Client: The target is the carrier domain-containing protein from Oligella urethralis.

Target sequence: MSTLTLEELTQYVQEIMAYENSLDPNENLIIYGLDSIRIMQIATYLKQKGITIEYLELAKAPILNEWWQLIKERI

Starting minibinder: SEEKEELFREFRRKARIFLRMMKEEADEEEAARAAGYFILNTVLHARLNEGVEFSEEDIEEMIQEAARMVVEIFGGDLSEEEIIRIIREEMQ

Backbone model:
Amino acid sequence: MSTLTLEELTQYVQEIMAYENSLDPNENLIIYGLDSIRIMQIATYLKQKGITIEYLELAKAPILNEWWQLIKERI
Amino acid sequence: SEEKEELFREFRRKARIFLRMMKEEADEEEAARAAGYFILNTVLHARLNEGVEFSEEDIEEMIQEAARMVVEIFGGDLSEEEIIRIIREEMQ
Repeated sequence: MSTLTLEELTQYVQEIMAYENSLDPNENLIIYGLDSIRIMQIATYLKQKGITIEYLELAKAPILNEWWQLIKERI
Repeated sequence: SEEKEELFREFRRKARIFLRMMKEEADEEEAARAAGYFILNTVLHARLNEGVEFSEEDIEEMIQEAARMVVEIFGGDLSEEEIIRIIREEMQ
């Protein structure tokens, strides 16, 4: 199935950041230590899932719920 | 300071990695815009996670260094000055 869920996205972001606790889906992920290299990796992951979102779109608002809104429109 | 110098070294190292990754998927103008957000995120990360505030002069140095890296890595038609302008525009 090529469908991505918010839960799957959240788990991937937590893994790539090596963050063991729950992420606040409305918090700026930079506070948790996210950097631009990780944002690029997330963009690549989404492309591999068939979801095209560019680095700039993710970097403008590095917030899980913001990213999820973009993803939902492109599934 | 020693902390700020360490953060500058990390910025340079990460910026080169990032721009080489951008080269796989983007053109020179896109890379310049992405460098703008790279710098903004670096400044924000330092403030929130390290308690370090980069001055206007520090940020200008980051812009100039990133622009030189874009020219070096992409080798495109844009001048260093035009790339600086794009970076600044994105950071507004």

Consultant: Every structure and binding outcome here is computed; none comes from measurement.

Client: For the first trial, if you tried F18Y/Y37W in the binder, what would you anticipate?

Consultant: A large predicted decline. Binder Phe18 rests against target Ser36, Met40 and Tyr55, while binder Tyr37 covers target Leu56, Ala59 and Lys60. The variant has no reliable placement. The added hydroxyl or the larger ring may fit poorly, but their effects can't be separated.

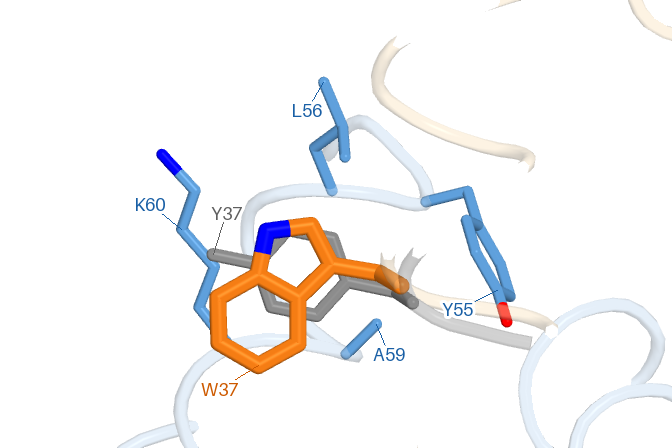
Y37W, with the old side chain gray, the new one orange, and target Tyr55, Leu56, Ala59 and Lys60 blue. Dashes in these pictures mark polar contacts in a single prediction; the description keeps to bonds found in a majority of the models.

Client: What's F18M/F38W likely to do to binding?

Consultant: Likely diminish it, by prediction. The binder's Phe18, on helix 1, and Phe38, on helix 2, both meet target Ser36. Losing one ring and enlarging the other could spoil that fit, though the new contacts are uncertain.

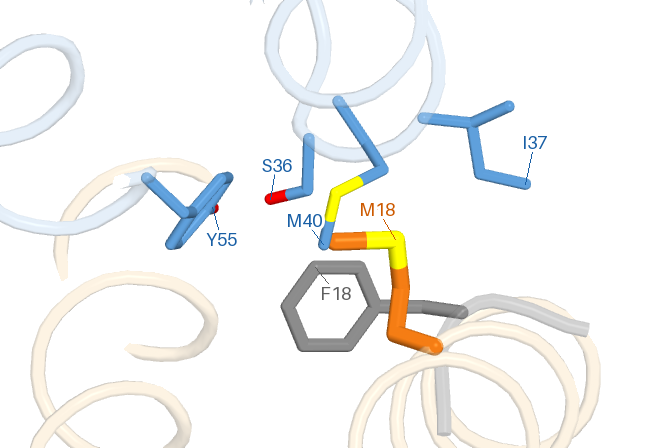
F18M beside target Ser36, Ile37, Met40 and Tyr55.

Client: Does F18Y/A34E outperform the incumbent?

Consultant: No, it is predicted to bind far worse. The binder's small Ala34 sits against target Tyr55, where glutamate would bring bulk and charge. With no dependable pose, and F18Y present again, I can't blame either edit alone.

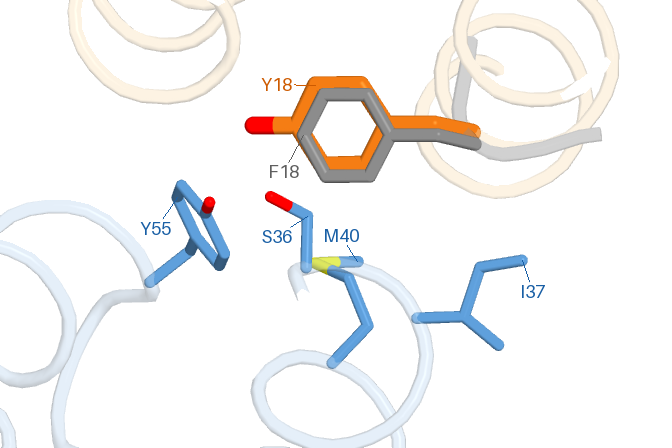
F18Y near target Ser36, Ile37, Met40 and Tyr55.

Client: What would you anticipate from F18Q/N49S?

Consultant: A steep decline in predicted binding. Glutamine puts a polar group where binder Phe18 meets target Met40 and Tyr55. Serine may be too short to keep binder Asn49's hydrogen bond to the backbone of target Ile30. Both are inferences, since the variant's placement is unresolved.

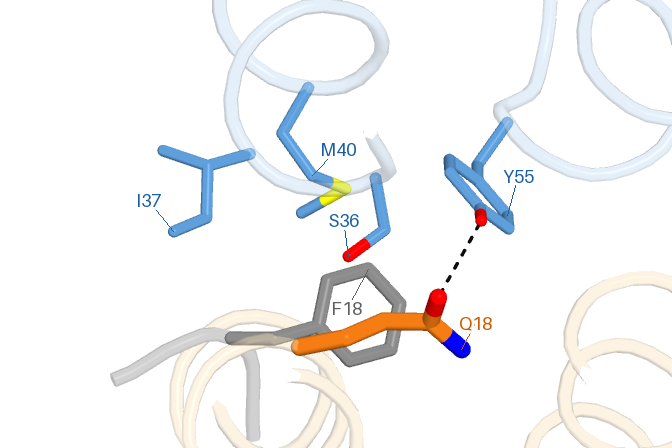
F18Q with target Ser36, Ile37, Met40 and Tyr55.

Client: What's M21I/A34Q likely to do?

Consultant: Weaken predicted binding. Binder Met21 lies against target Met40, and binder Ala34 against target Tyr55. Isoleucine branches near the backbone and glutamine needs more room than alanine, so either might disturb packing, but no trustworthy pose shows how.

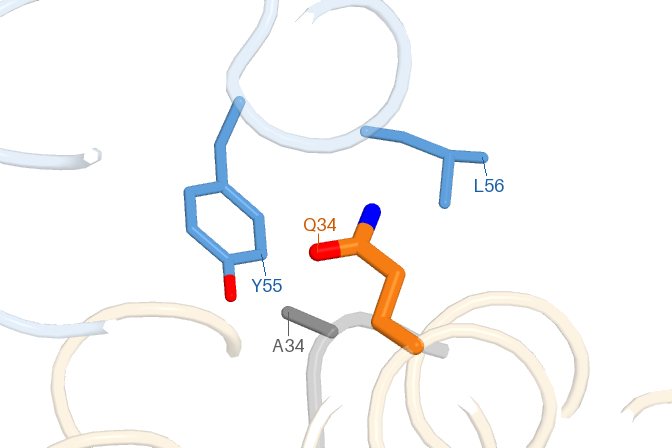
A34Q beside target Tyr55 and Leu56.

Client: Is it fair to say D27P/L48I beats the incumbent?

Consultant: No, predicted binding is on par, so the starting design stays. Binder position 27 is in a loop and makes no lasting target contact as either residue. Binder Ile48 keeps leucine's contact with target Ile31, as suits a conservative swap. Binder Glu30 also comes near the similarly charged target Glu54, with no evident net cost.

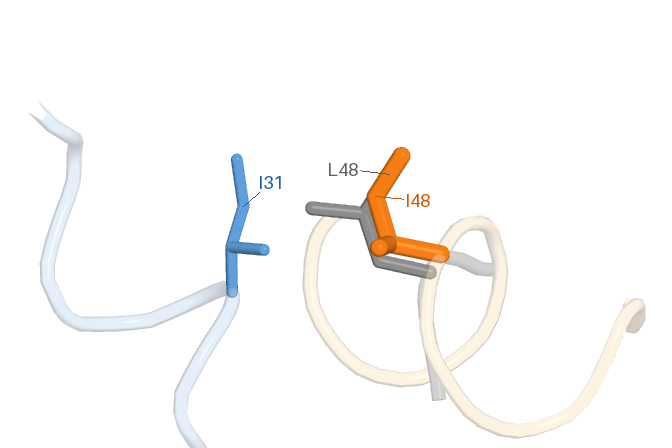
L48I next to target Ile31.

Client: If you tried F38Y/N41R, what would you expect?

Consultant: A large computed decline. Binder Phe38 contacts target Ser36, and binder Asn41 contacts target Ile30. An extra hydroxyl or a long, charged arginine may be hard to accommodate there, though the variant settles into no clear arrangement.

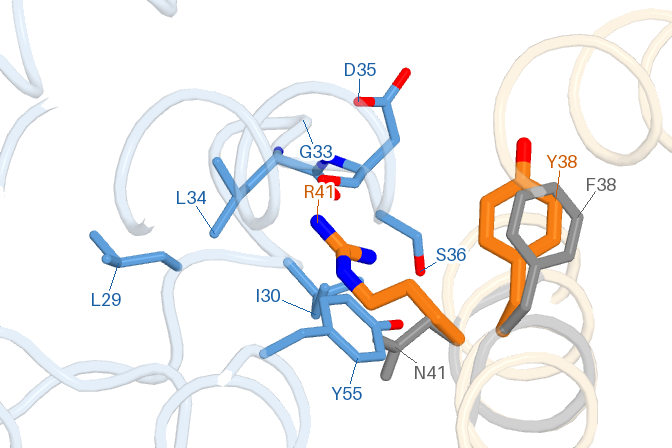
F38Y/N41R laid onto the earlier design's pose, near target Ile30, Leu34, Asp35, Ser36 and Tyr55.

Client: How is M22W/R33W likely to affect binding?

Consultant: It is predicted to diminish it greatly. Binder Met22 leans on target Met40, and binder Arg33 on target Leu56. Both are flexible chains that rigid, bulky tryptophans may be unable to mimic. The new contacts can't be read with confidence.

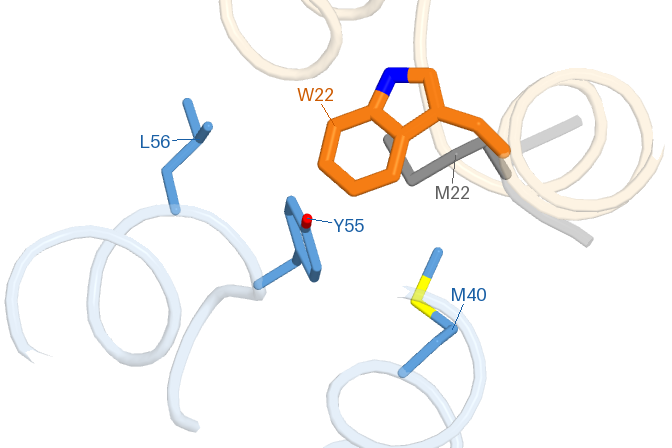
M22W with target Met40, Tyr55 and Leu56.

Client: Does F38L/E90K outperform the incumbent?

Consultant: No, its modelled binding is far poorer, with no reliable pose. Leucine removes the binder's ring beside target Ser36. Binder Glu90, on helix 4, only grazes target Lys60, but reversing its charge could introduce repulsion.

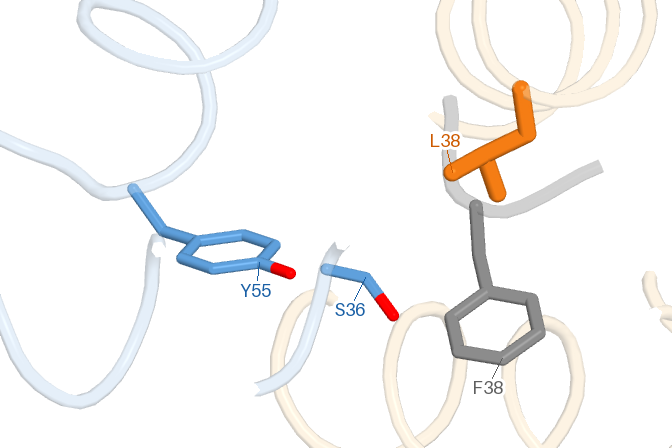
F38L beside target Ser36 and Tyr55.

Client: What outcome would you anticipate for K14N/L44I?

Consultant: A predicted decline. Binder Lys14 forms a salt bridge with target Asp35 and lies along target Ile37; short, neutral asparagine cannot form that bridge. Isoleucine also reshapes binder position 44, which faces target Ile30. The variant's placement is too uncertain to say which matters.

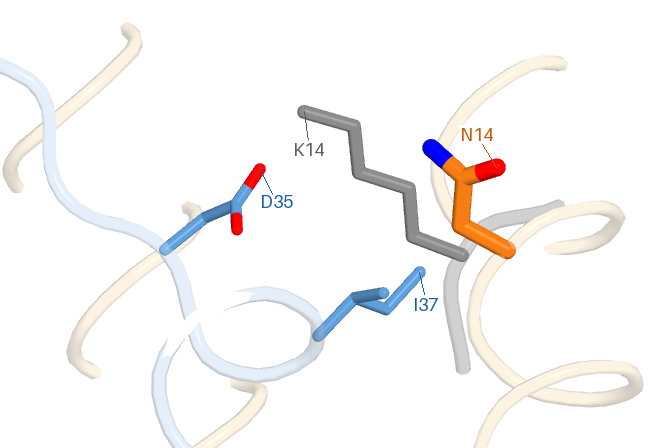
K14N near target Asp35 and Ile37.

Client: What's A34Y/F38L likely to do?

Consultant: Sharply reduce expected binding. Tyrosine at binder position 34 may crowd target Tyr55, where alanine fits, while leucine again removes the ring by target Ser36. No convincing pose emerges to confirm either idea.

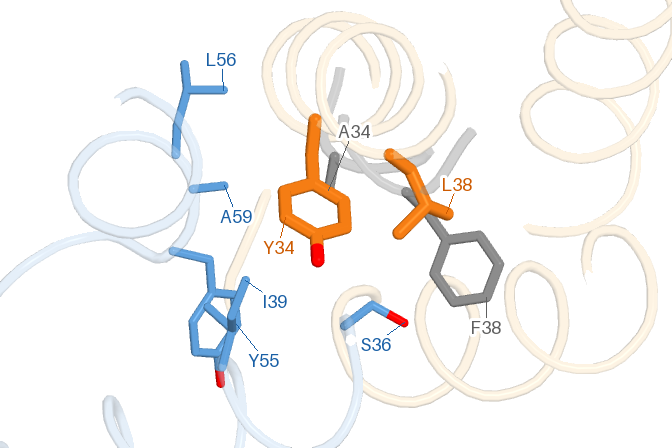
A34Y/F38L among target Ser36, Ile39, Tyr55, Leu56 and Ala59.

Client: Would you say L44M/N49F outperforms the incumbent?

Consultant: Yes, it is predicted to bind far better, and it becomes the incumbent. Binder Met44 keeps the contact with target Ile30. Binder Phe49 gives up asparagine's hydrogen bond to that residue's backbone and lies against target Gly33. Glycine has no side chain, so it plausibly leaves a surface that a flat ring can cover.

Elsewhere, binder Phe18 and Met21 gain contact with target Ile37, and binder Met22 with target Tyr55, although binder Lys14 loses its salt bridge. Better nonpolar packing may outweigh the lost polar contacts, but the credit belongs to the pair of edits.

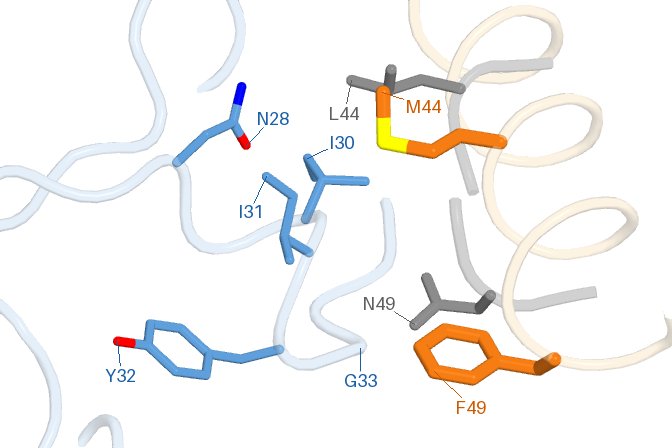
L44M/N49F beside target Asn28, Ile30, Ile31, Tyr32 and Gly33.

Client: If you added I17K/F49Y to that design, what would you anticipate?

Consultant: A large drop in predicted binding. Binder Lys17 sits against target Ile37, which isoleucine only brushes, and binder Tyr49 reaches target Tyr32 as well as Gly33. Binder Lys14 regains its bridge. However, binder Met21 loses target Ile37, and binder His45 loses its hydrogen bond to target Leu34's backbone and its contact with Asp35. These mixed changes don't clearly explain the drop; placing charge against a greasy side chain may contribute.

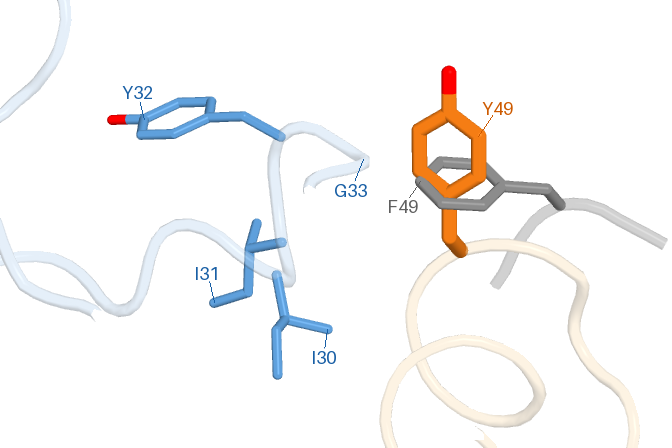
F49Y with target Ile30, Ile31, Tyr32 and Gly33.

Client: What's F38M/F49E likely to do to binding?

Consultant: Greatly diminish it, the predictions say. Both binder rings give way to glancing contacts: Met38 hardly reaches target Ser36, and Glu49 leaves target Gly33 and just skims Ile31. Binder Phe18 and Met21 lose target Ile37, and binder His45 loses target Gly33. Binder Lys14's salt bridge returns, but apparently cannot make up for so much lost packing.

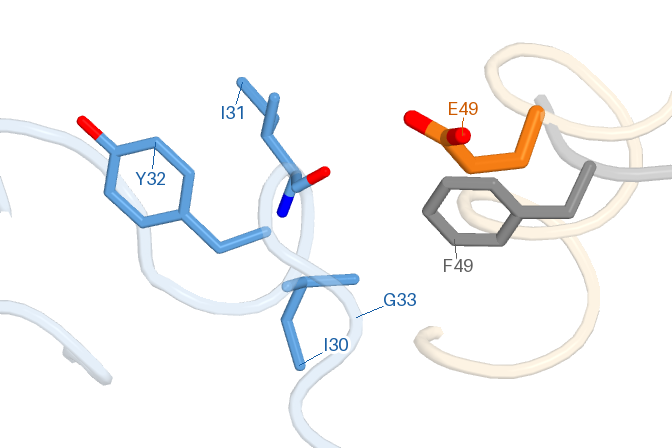
F49E near target Ile30, Ile31, Tyr32 and Gly33.

Client: Does K14R/H45L do better than the incumbent?

Consultant: Yes, predicted binding improves, and both edits carry forward. Binder Arg14 bridges to target Asp35 and lies along Ile37, where the incumbent's lysine has no stable contact. Binder Leu45 gives up histidine's hydrogen bonds to the backbone of target Ile30 and Leu34, and nestles against Ile30, Gly33 and Asp35.

Binder Asn41 gains a hydrogen bond to target Ser36's backbone, binder Tyr37 reaches target Tyr55, and binder Phe49 reaches target Ile31, while binder Phe18 and Met21 release target Ile37. Arginine's reach and leucine's nonpolar fit may both help, but neither is tested alone.

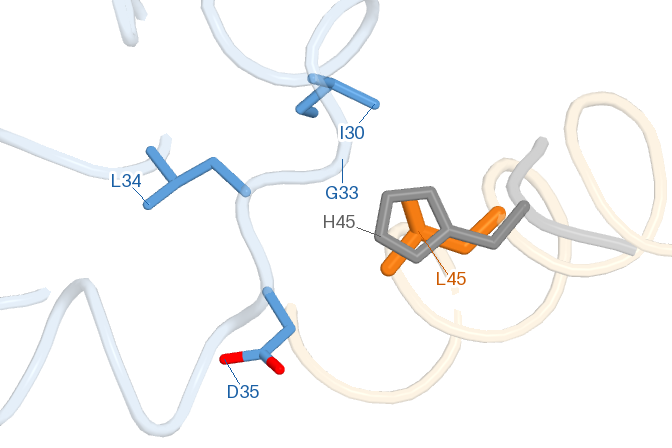
H45L beside target Ile30, Gly33, Leu34 and Asp35.

Client: What would you expect from M22I/N41R?

Consultant: A large predicted decline. In the incumbent, binder Asn41 hydrogen-bonds to the backbone of target Leu34 and Ser36, a close fit that arginine probably cannot reproduce. Isoleucine may also lack binder Met22's reach toward target Met40. As in the earlier trial containing N41R, there is no dependable pose.

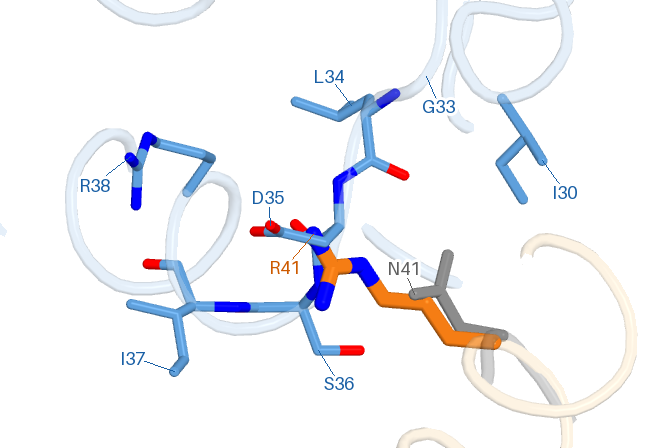
N41R laid onto the earlier design's pose, near target Gly33, Leu34, Asp35, Ser36 and Arg38.

Client: What's I17W/E25I likely to do?

Consultant: Substantially weaken modelled binding. Binder Trp17 keeps the contact with target Ile37, but binder Ile25 loses glutamate's salt bridge to target Lys47 and only brushes that residue, Met40, Ala43 and Thr44. Binder Phe18 gains target Ile37, while binder Tyr37 loses target Tyr55 and binder Phe49 loses target Ile31. The missing charge pair is a plausible cause, as is a shift forced by tryptophan's bulk.

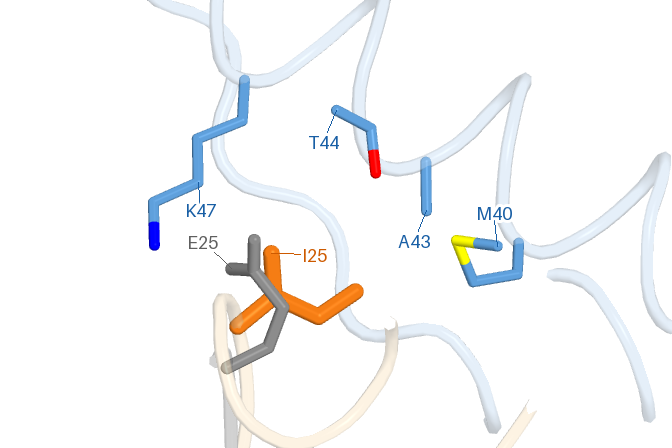
E25I with target Met40, Ala43, Thr44 and Lys47.

Client: Which design is best overall?

Consultant: The one carrying K14R/L44M/H45L/N49F. It is predicted to bind far better than the start, with a confidently modelled interface.

Final sequence: SEEKEELFREFRRRARIFLRMMKEEADEEEAARAAGYFILNTVMLARLFEGVEFSEEDIEEMIQEAARMVVEIFGGDLSEEEIIRIIREEMQ

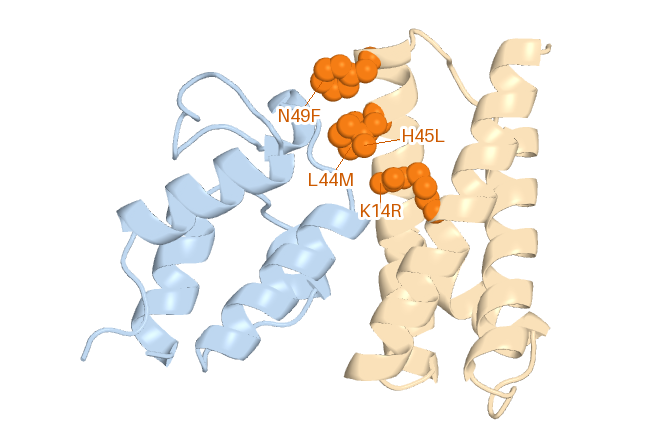
The final complex, with the target pale blue, the binder pale orange, and the side chains changed by K14R/L44M/H45L/N49F as orange spheres.

Client: What does this target want from a binder?

Consultant: The predictions favor a largely nonpolar face built from helices 1 and 2. The binder's Met44, Leu45, Leu48 and aromatic Phe49 cover the target patch around Ile30, Ile31 and Gly33. Binder Ile17, Phe18, Met21, Met22 and Phe38 cover the target's Ser36, Ile37 and Met40. Binder Arg33, small Ala34 and aromatic Tyr37 meet the target helix bearing Tyr55 and Leu56.

They also favor well-placed polar groups: a short amide at binder Asn41 for the target backbone, and salt bridges from binder Arg14, Glu25 and Glu90 to target Asp35, Lys47 and Lys60, respectively.

On the binder, they argue against replacing Phe18 or Phe38, enlarging Ala34, swapping Met22 for a branched or bulky residue, putting arginine at 41, removing the charge at 25, or making Phe49 more polar. Every edit comes paired with another, so these cautions are inferences about the individual positions.